# Antibody substitutions against a Bacteroidota ACT domain-containing protein

The target was an ACT domain-containing protein from Bacteroidota.

Target sequence: MSSEGNRIVSAKWTTHKILSFLTRIRIMGIDKIGMFNEISNLISKELSINMRTINIEVHDGIFEGILDLYVHNTKDLNNLIMNLIKIKGIDSVRRIETIEG

Starting antibody Fv, numbered sequentially along each chain: VH: DVQLQESGPSLVKPSQTLSLTCSVTGDSRRSRYWSWIRKFPGNRLEYMGYVSSSGSAGYNPSLKSRISITRDTSKNQYYLDLNSVTTEDTATYYCANYSLLYWGQGTLVTVSA VL: DIVLTQSPATLSVTPGNSVSLSCRASQSIGIFLHWYQQKSHESPRLLIKYALLRESGIPSRFSGSGSGTDFTLSINSVETEDFGMYFCQQTYSEVDTFGGGTKLEIK

This is the structural model for those sequences.
């Protein structure tokens, strides 16, 4: 009985983790020392969001990041966007169309 | 900061190409993407499209057969070409940065015979 | 296309009073909603970004609220310089769209 109850609880957690969707965002701003680490730590460590891909370009001190992320719901996405835009140097975060895959 | 200014003709005949220039000066918030927006009589705003410094462009699907947005980075200028205009293209045209924080003053273009 | 419906179309107010302007999206757009002011003979001015964040230099009497489909711009103690057009804009889809605007005018 207790082992069946424990297995049921584990299955519920696994099912909730499977319910995620892919979103692609573009981050724009002014580059600074440690910008990549600040973004990645926010996403992975602070928000526990699974990153699929990350693409960073810096041209003439301008930072552009294209990130593919797995989020569980729109509330978590909103929280991510709000935290990203508060990073000093970032001036826009937009959702962009994802490619199948 | 960043200053944007639109220039070009104020009157264009139907079926011609409307061509406008956005000149960007200043450097406090340089952007890699620049946008064109227009405001019709009656206060309706329409996002037209953008171009990046590398030359990549994206367009509003309603315009995509007629619109071209290009750039000359050596002059820090960004160009709008809208082909085959009609009187329905009469509007005030604005250029802006990607986040639509910095706008030009706007230029009224009238399309009339 | 994502349609943004602003109401009311016109809002008459005596200076000193407070107002709320509505923007409703045809589908959930999260917090990808931005508010602009446009006075006569001027370019649009960004007021509120990401539904809630006041842009630098914007007076504290302006505030935004909402997420998903229903958004509100609030102006506490309207001043004479606040009269003009107010537009919402979404950046949830790659094709930005704007609301039809609310005209704020003196009563």

Every structure and every effect on binding described here was computed from a predicted model of the interface, and none was measured.

## Step 1: light F32Y

Light F32, in CDR-L1, sat between I81 on a target helix and R94 and R95 on a target strand. Changing it to tyrosine gave a poorer predicted binder.

The new ring reached the same residues, but its hydroxyl found no hydrogen bond to the target. Elsewhere, heavy Y98 lost a backbone hydrogen bond to target R94 and heavy R32 left target M28, while heavy R29 met target D60. A polar group in a snug, partly greasy site may have cost more than it returned.

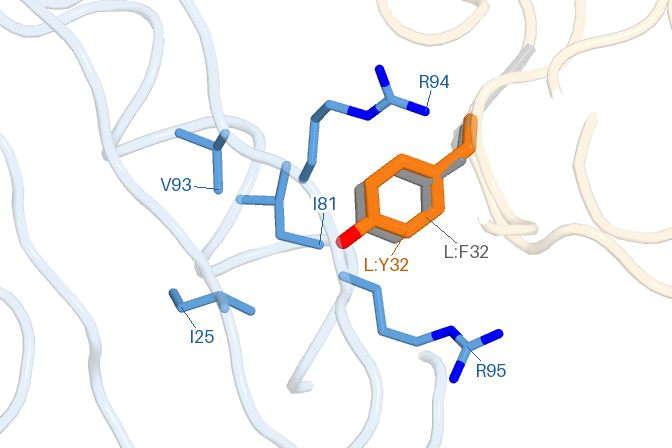
Light F32Y beside target I81, R94 and R95, with the old side chain in gray, the new one in orange and the target's residues in blue. These views use one predicted model apiece and draw its polar contacts as dashes; the discussion ignores those that don't recur across predictions.

## Step 2: light D96S

Light D96, in CDR-L3, formed a salt bridge with target R94. With serine in its place, predicted affinity stayed about the same, and the starting design remained the running best.

The serine made no lasting contact with the target, so the salt bridge had apparently been worth little. Charged groups give up favorable contacts with water when they pair, which can cancel much of the gain.

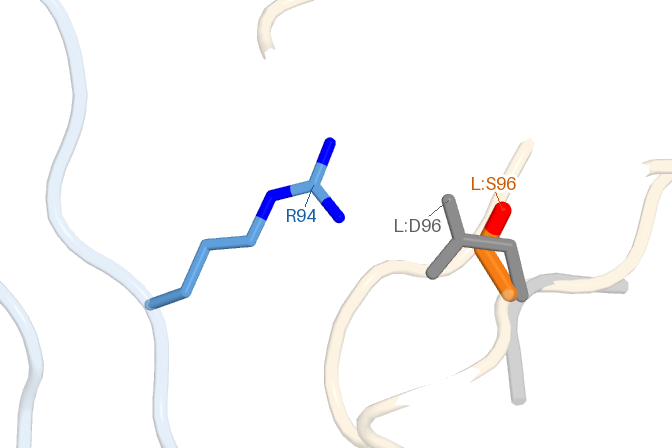
Light D96S near target R94.

## Step 3: light Y50K + Y92I

Light Y50, in CDR-L2, lay against target I81, I85 and V93 and hydrogen-bonded to the V93 backbone. Light Y92, in CDR-L3, rested on target R95 and bonded to it through its own backbone. Replacing them with lysine and isoleucine was expected to hurt binding greatly.

The variant could not be placed reliably on the target, so its contacts were unknown. Trading an aromatic ring for a charge on a hydrophobic patch was a plausible cause, but the effects of the two substitutions could not be separated.

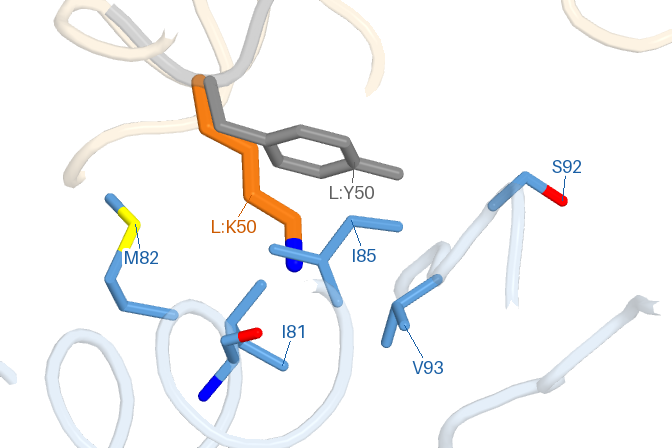
Light Y50K, with the variant laid onto the earlier design's pose, near target I81, M82, I85, S92 and V93.

## Step 4: heavy R29K + R30K

In CDR-H1, heavy R29 had no consistent partner, while heavy R30 touched target I62 and hydrogen-bonded to the backbone of target D60. Turning both into lysine left the modelled interface about as good as before.

Heavy K29 only grazed target D60 and I62, and heavy K30 settled against target I30 without the hydrogen bond. This stretch seemed to tolerate some rearrangement, at least with its positive charges intact.

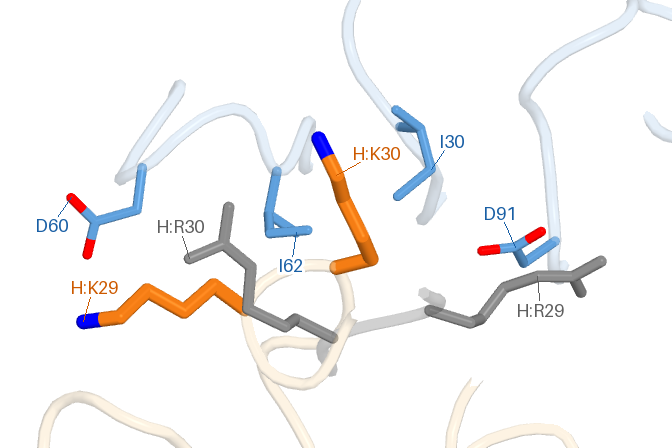
Heavy R29K + R30K near target I30, D60, I62 and D91.

## Step 5: heavy R29G

Heavy R29, still without a regular contact in the running best, was cut back to glycine. Predicted affinity was essentially unchanged.

The glycine did not engage the target either. Neither the length nor the charge of this side chain appeared to matter much to the starting design.

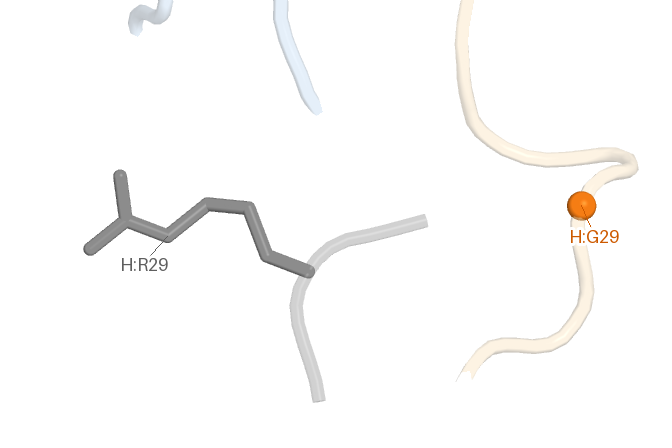
Heavy R29G, with the old binder laid onto the new pose and no target residue close enough to be drawn.

## Step 6: light L53P

Light L53, in CDR-L2, leaned on M82 of the target helix. When it became proline, the modelled interface deteriorated.

The proline still touched M82, but neighboring light L52 no longer did. Proline restricts the backbone and lacks an amide hydrogen, so it may have bent the loop away from its fit along the helix.

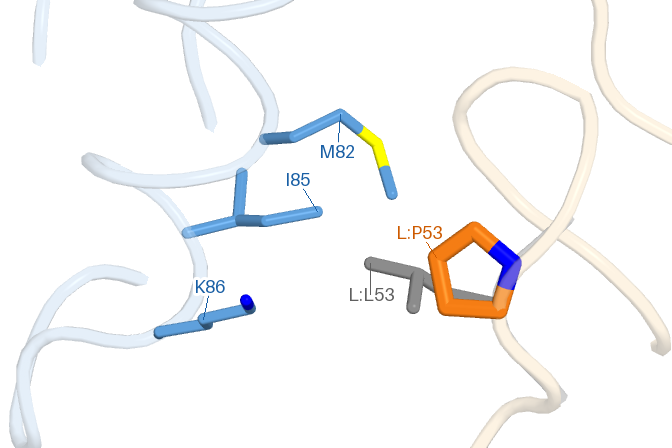
Light L53P beside target M82, I85 and K86.

## Step 7: light G30L

Light G30, in CDR-L1, only brushed target N78. Putting leucine there increased predicted affinity, and this variant became the running best.

The leucine reached target T74 and L77, extending the interface along the helical surface. Covering nonpolar atoms that glycine could not reach was the likely benefit. Across the site, heavy R29 also picked up target I62, and heavy R30 picked up target I30.

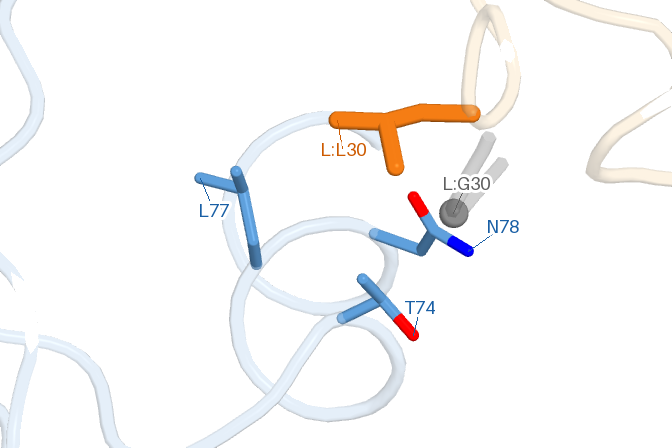
Light G30L beside target T74, L77 and N78.

## Step 8: light L52F

Light L52, in CDR-L2, touched target M82. Phenylalanine at this position was expected to hurt, and it was not kept.

The ring also met M82 and found no further partner. Meanwhile, light Y92 lost its backbone hydrogen bond to target R95, and heavy R29 came off target I62. The extra bulk may have nudged the whole antibody, although the local contacts did not explain the result.

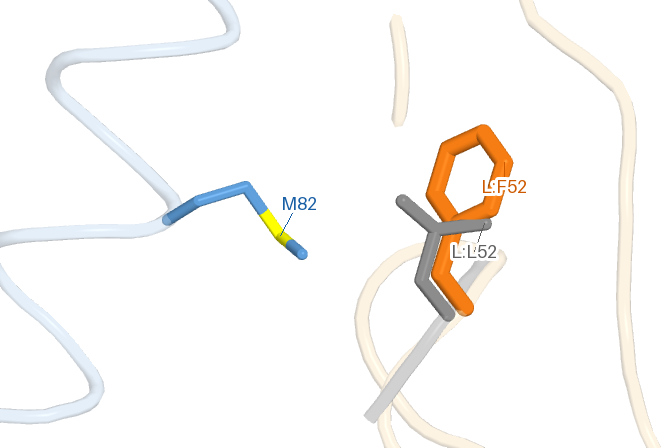
Light L52F beside target M82.

## Step 9: light F32H

Light F32, still nestled among target I81, R94 and R95, was changed to histidine. The result was a far poorer predicted binder.

No dependable binding geometry emerged. Histidine is smaller and more polar than phenylalanine, and tyrosine had also added polarity here. Together, the results suggested that this site preferred a wholly nonpolar ring against the isoleucine and the arginine side chains.

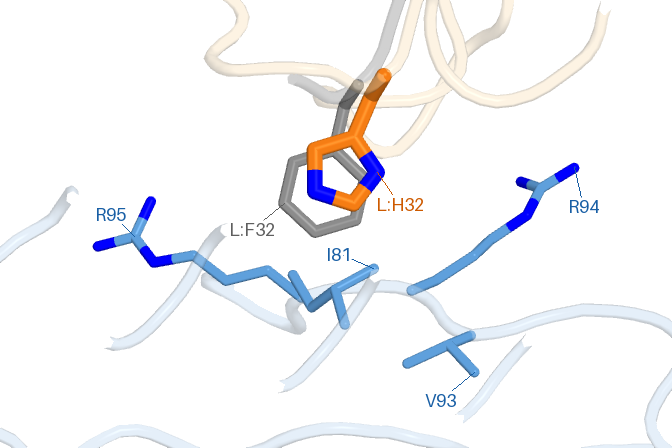
Light F32H near target I81, V93, R94 and R95.

## Step 10: light L30Y + Y92P

Light L30 covered target T74 and L77, and light Y92 held target R95 through packing and a backbone hydrogen bond. With tyrosine at the first position and proline at the second, predicted affinity decreased sharply.

Light Y30 kept both helix contacts and added R95. Light P92, however, only skimmed target R95 and I96 and lacked the hydrogen bond, and heavy R32 lost its salt bridge to target E57. The contacts made proline the likelier culprit, though neither substitution was tested alone.

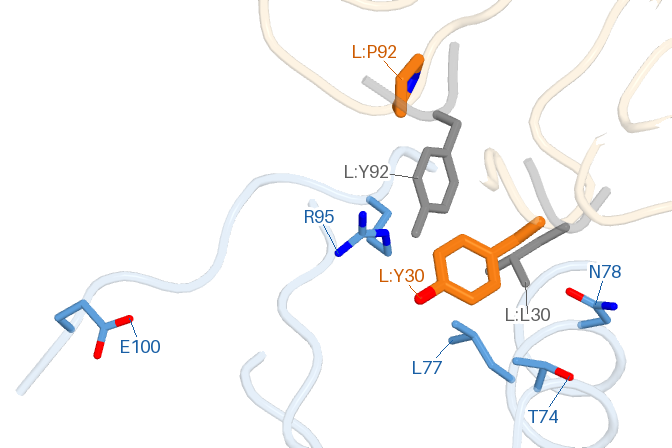
Light L30Y + Y92P near target T74, L77, N78, R95 and E100.

## Step 11: light Y50W

Light Y50 spanned target I81, I85 and V93, with a hydrogen bond to the V93 backbone. Swapping it for tryptophan made the modelled interface deteriorate badly.

The prediction gave no trustworthy placement for this variant, so being aromatic was evidently not enough. Tryptophan is wider and carries its hydrogen-bond donor in a different place, and it probably could not reproduce tyrosine's fit between helix and strand.

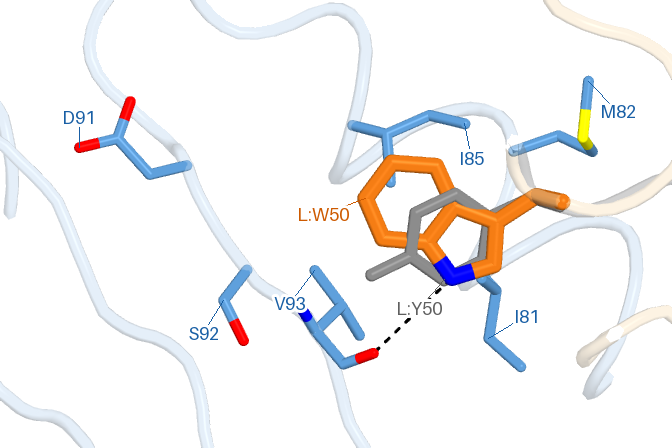
Light Y50W near target I81, M82, I85, D91, S92 and V93.

## Step 12: heavy Y33W + light L52Q

Heavy Y33, in CDR-H1, lay against target M28 and E64 and hydrogen-bonded to E64, while light L52 touched target M82. Tryptophan and glutamine in these respective positions were expected to help, and both joined light L30 in the running best.

Heavy W33 lay across target R26 and M28, and light Q52 kept the M82 contact. The gain came even though the E64 hydrogen bond disappeared and heavy R32 lost its contact with target H59 and its salt bridges to target E57 and E64. A broader ring may have suited the methionine and arginine on the strand, or glutamine may have suited the edge of the interface. The pairing left the credit undecided.

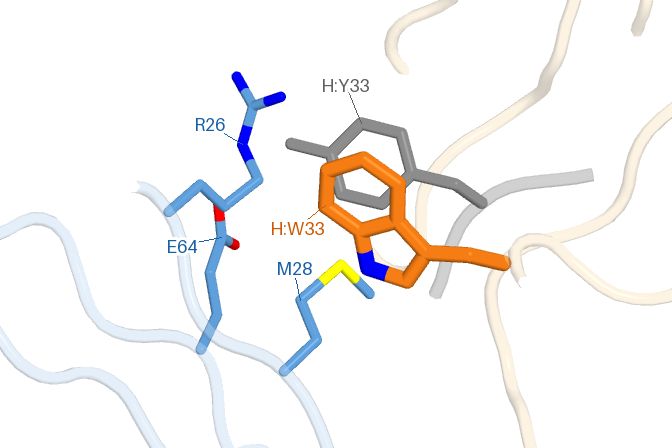
Heavy Y33W beside target R26, M28 and E64.

## Step 13: light Y50K + D96E

Light Y50 still bridged target I81, I85 and V93, and light D96 still paired with target R94. Changing them to lysine and glutamate produced a much poorer predicted binder.

Light E96 kept the salt bridge and lay against R94, but light K50 retained only I85 and made no bond to V93. The antibody shifted: light L30 slid from target T74 and L77 to N78 and I81, heavy R32 left target I62, and heavy Y50 met target R26. Since every variant lacking light Y50 had fared very badly, its loss was the probable cause, though the glutamate could not be cleared.

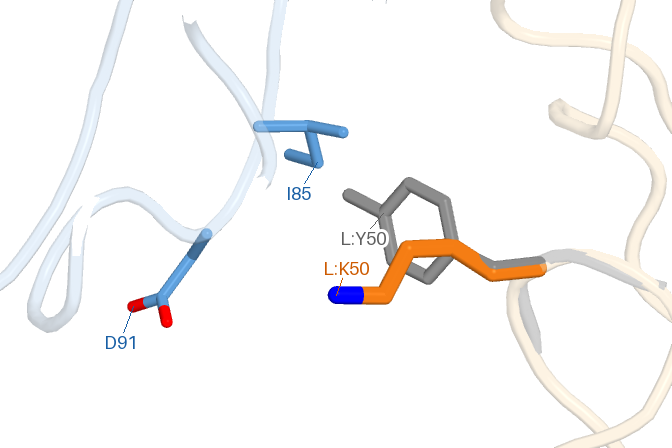
Light Y50K, with the old binder laid onto the new pose, near target I85 and D91.

## Step 14: light D96F

Light D96, the salt-bridge partner of target R94, was next replaced with phenylalanine. The modelled interface improved, and the substitution was carried into the running best.

The ring rested against R94. On the heavy chain, R29 gained a contact with target I30, R30 a backbone hydrogen bond to target D60, and S31 a contact with target H59. Serine had already suggested that the negative charge was dispensable. An aromatic face can cover an arginine and attract its charge at less cost in lost hydration than aspartate, which may explain the gain.

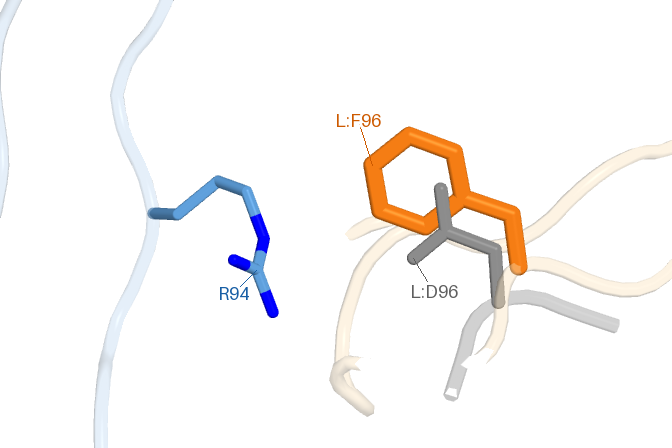
Light D96F beside target R94.

## Step 15: heavy S31I + S53G

Heavy S31, in CDR-H1, touched target H59 and I62 and hydrogen-bonded to the H59 backbone. Heavy S53, in CDR-H2, hydrogen-bonded to target E64. Substituting isoleucine and glycine, respectively, caused a large decrease in predicted affinity.

Neither new residue held on to the target. Heavy R29 also lost target I30 and I62, and heavy R30 lost its bond to target D60, although light I31 regained target M82. Removing both hydroxyls, perhaps with crowding from the isoleucine, seemed to loosen this side of the interface. The share due to each was unknown.

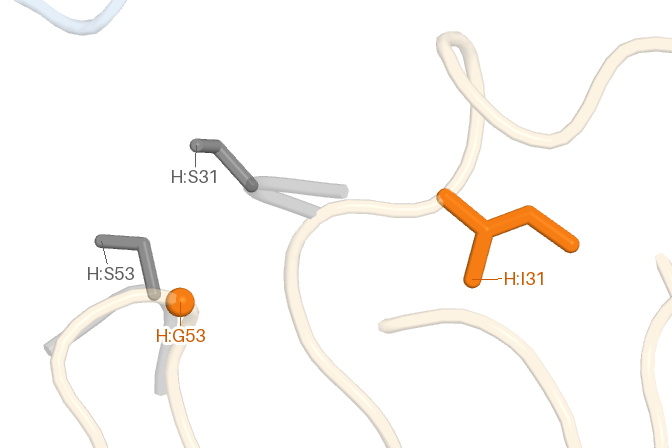
Heavy S31I + S53G, with the old binder laid onto the new pose and no target residue close enough to be drawn.

## The overall best: heavy Y33W + light G30L + L52Q + D96F

The design from step 14 finished as the best. It was a far better predicted binder than the starting antibody, and its interface was modelled with confidence.

Final sequences: VH: DVQLQESGPSLVKPSQTLSLTCSVTGDSRRSRWWSWIRKFPGNRLEYMGYVSSSGSAGYNPSLKSRISITRDTSKNQYYLDLNSVTTEDTATYYCANYSLLYWGQGTLVTVSA VL: DIVLTQSPATLSVTPGNSVSLSCRASQSILIFLHWYQQKSHESPRLLIKYAQLRESGIPSRFSGSGSGTDFTLSINSVETEDFGMYFCQQTYSEVFTFGGGTKLEIK

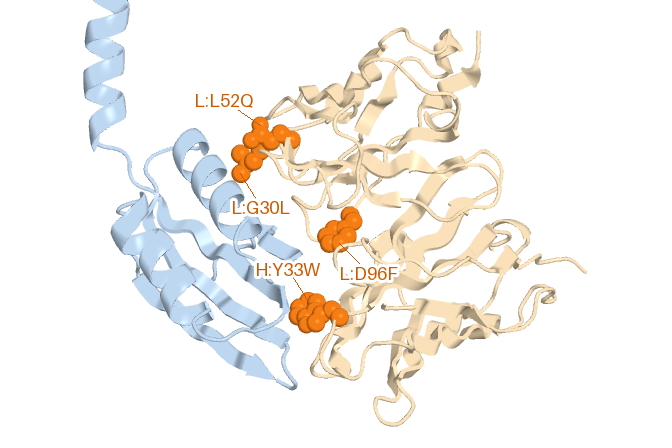
The whole final complex, with the target in pale blue, the binder in pale orange and the side chains that differ from the start as orange spheres.

## What the predictions favored for this target

The predictions favored a light chain that covered the seam between the target's helix and strand. They called for tyrosine at light 50, against target I81, I85 and V93 and bonded to the V93 backbone, and phenylalanine at light 32, between target I81, R94 and R95. Leucine at light 30 extended that cover to target T74 and L77. At light 96, an aromatic ring beside target R94 was preferred to a salt bridge.

On the heavy side, the best model had tryptophan at 33 over target R26 and M28, with a hydrogen bond to E64 restored, though it was only ever introduced together with light Q52. Heavy Y98, never varied, met target M28 and R94. Small hydroxyl side chains at heavy 31 and 53, bonding to target H59 and E64, looked worth keeping as a pair, whereas heavy 29 and 30 tolerated the changes tried.

The models argued against polar rings at light 32, tryptophan or lysine at light 50, phenylalanine at light 52 and proline at light 53. Light Y92, which held target R95, also seemed best left alone, although it was only changed alongside other substitutions.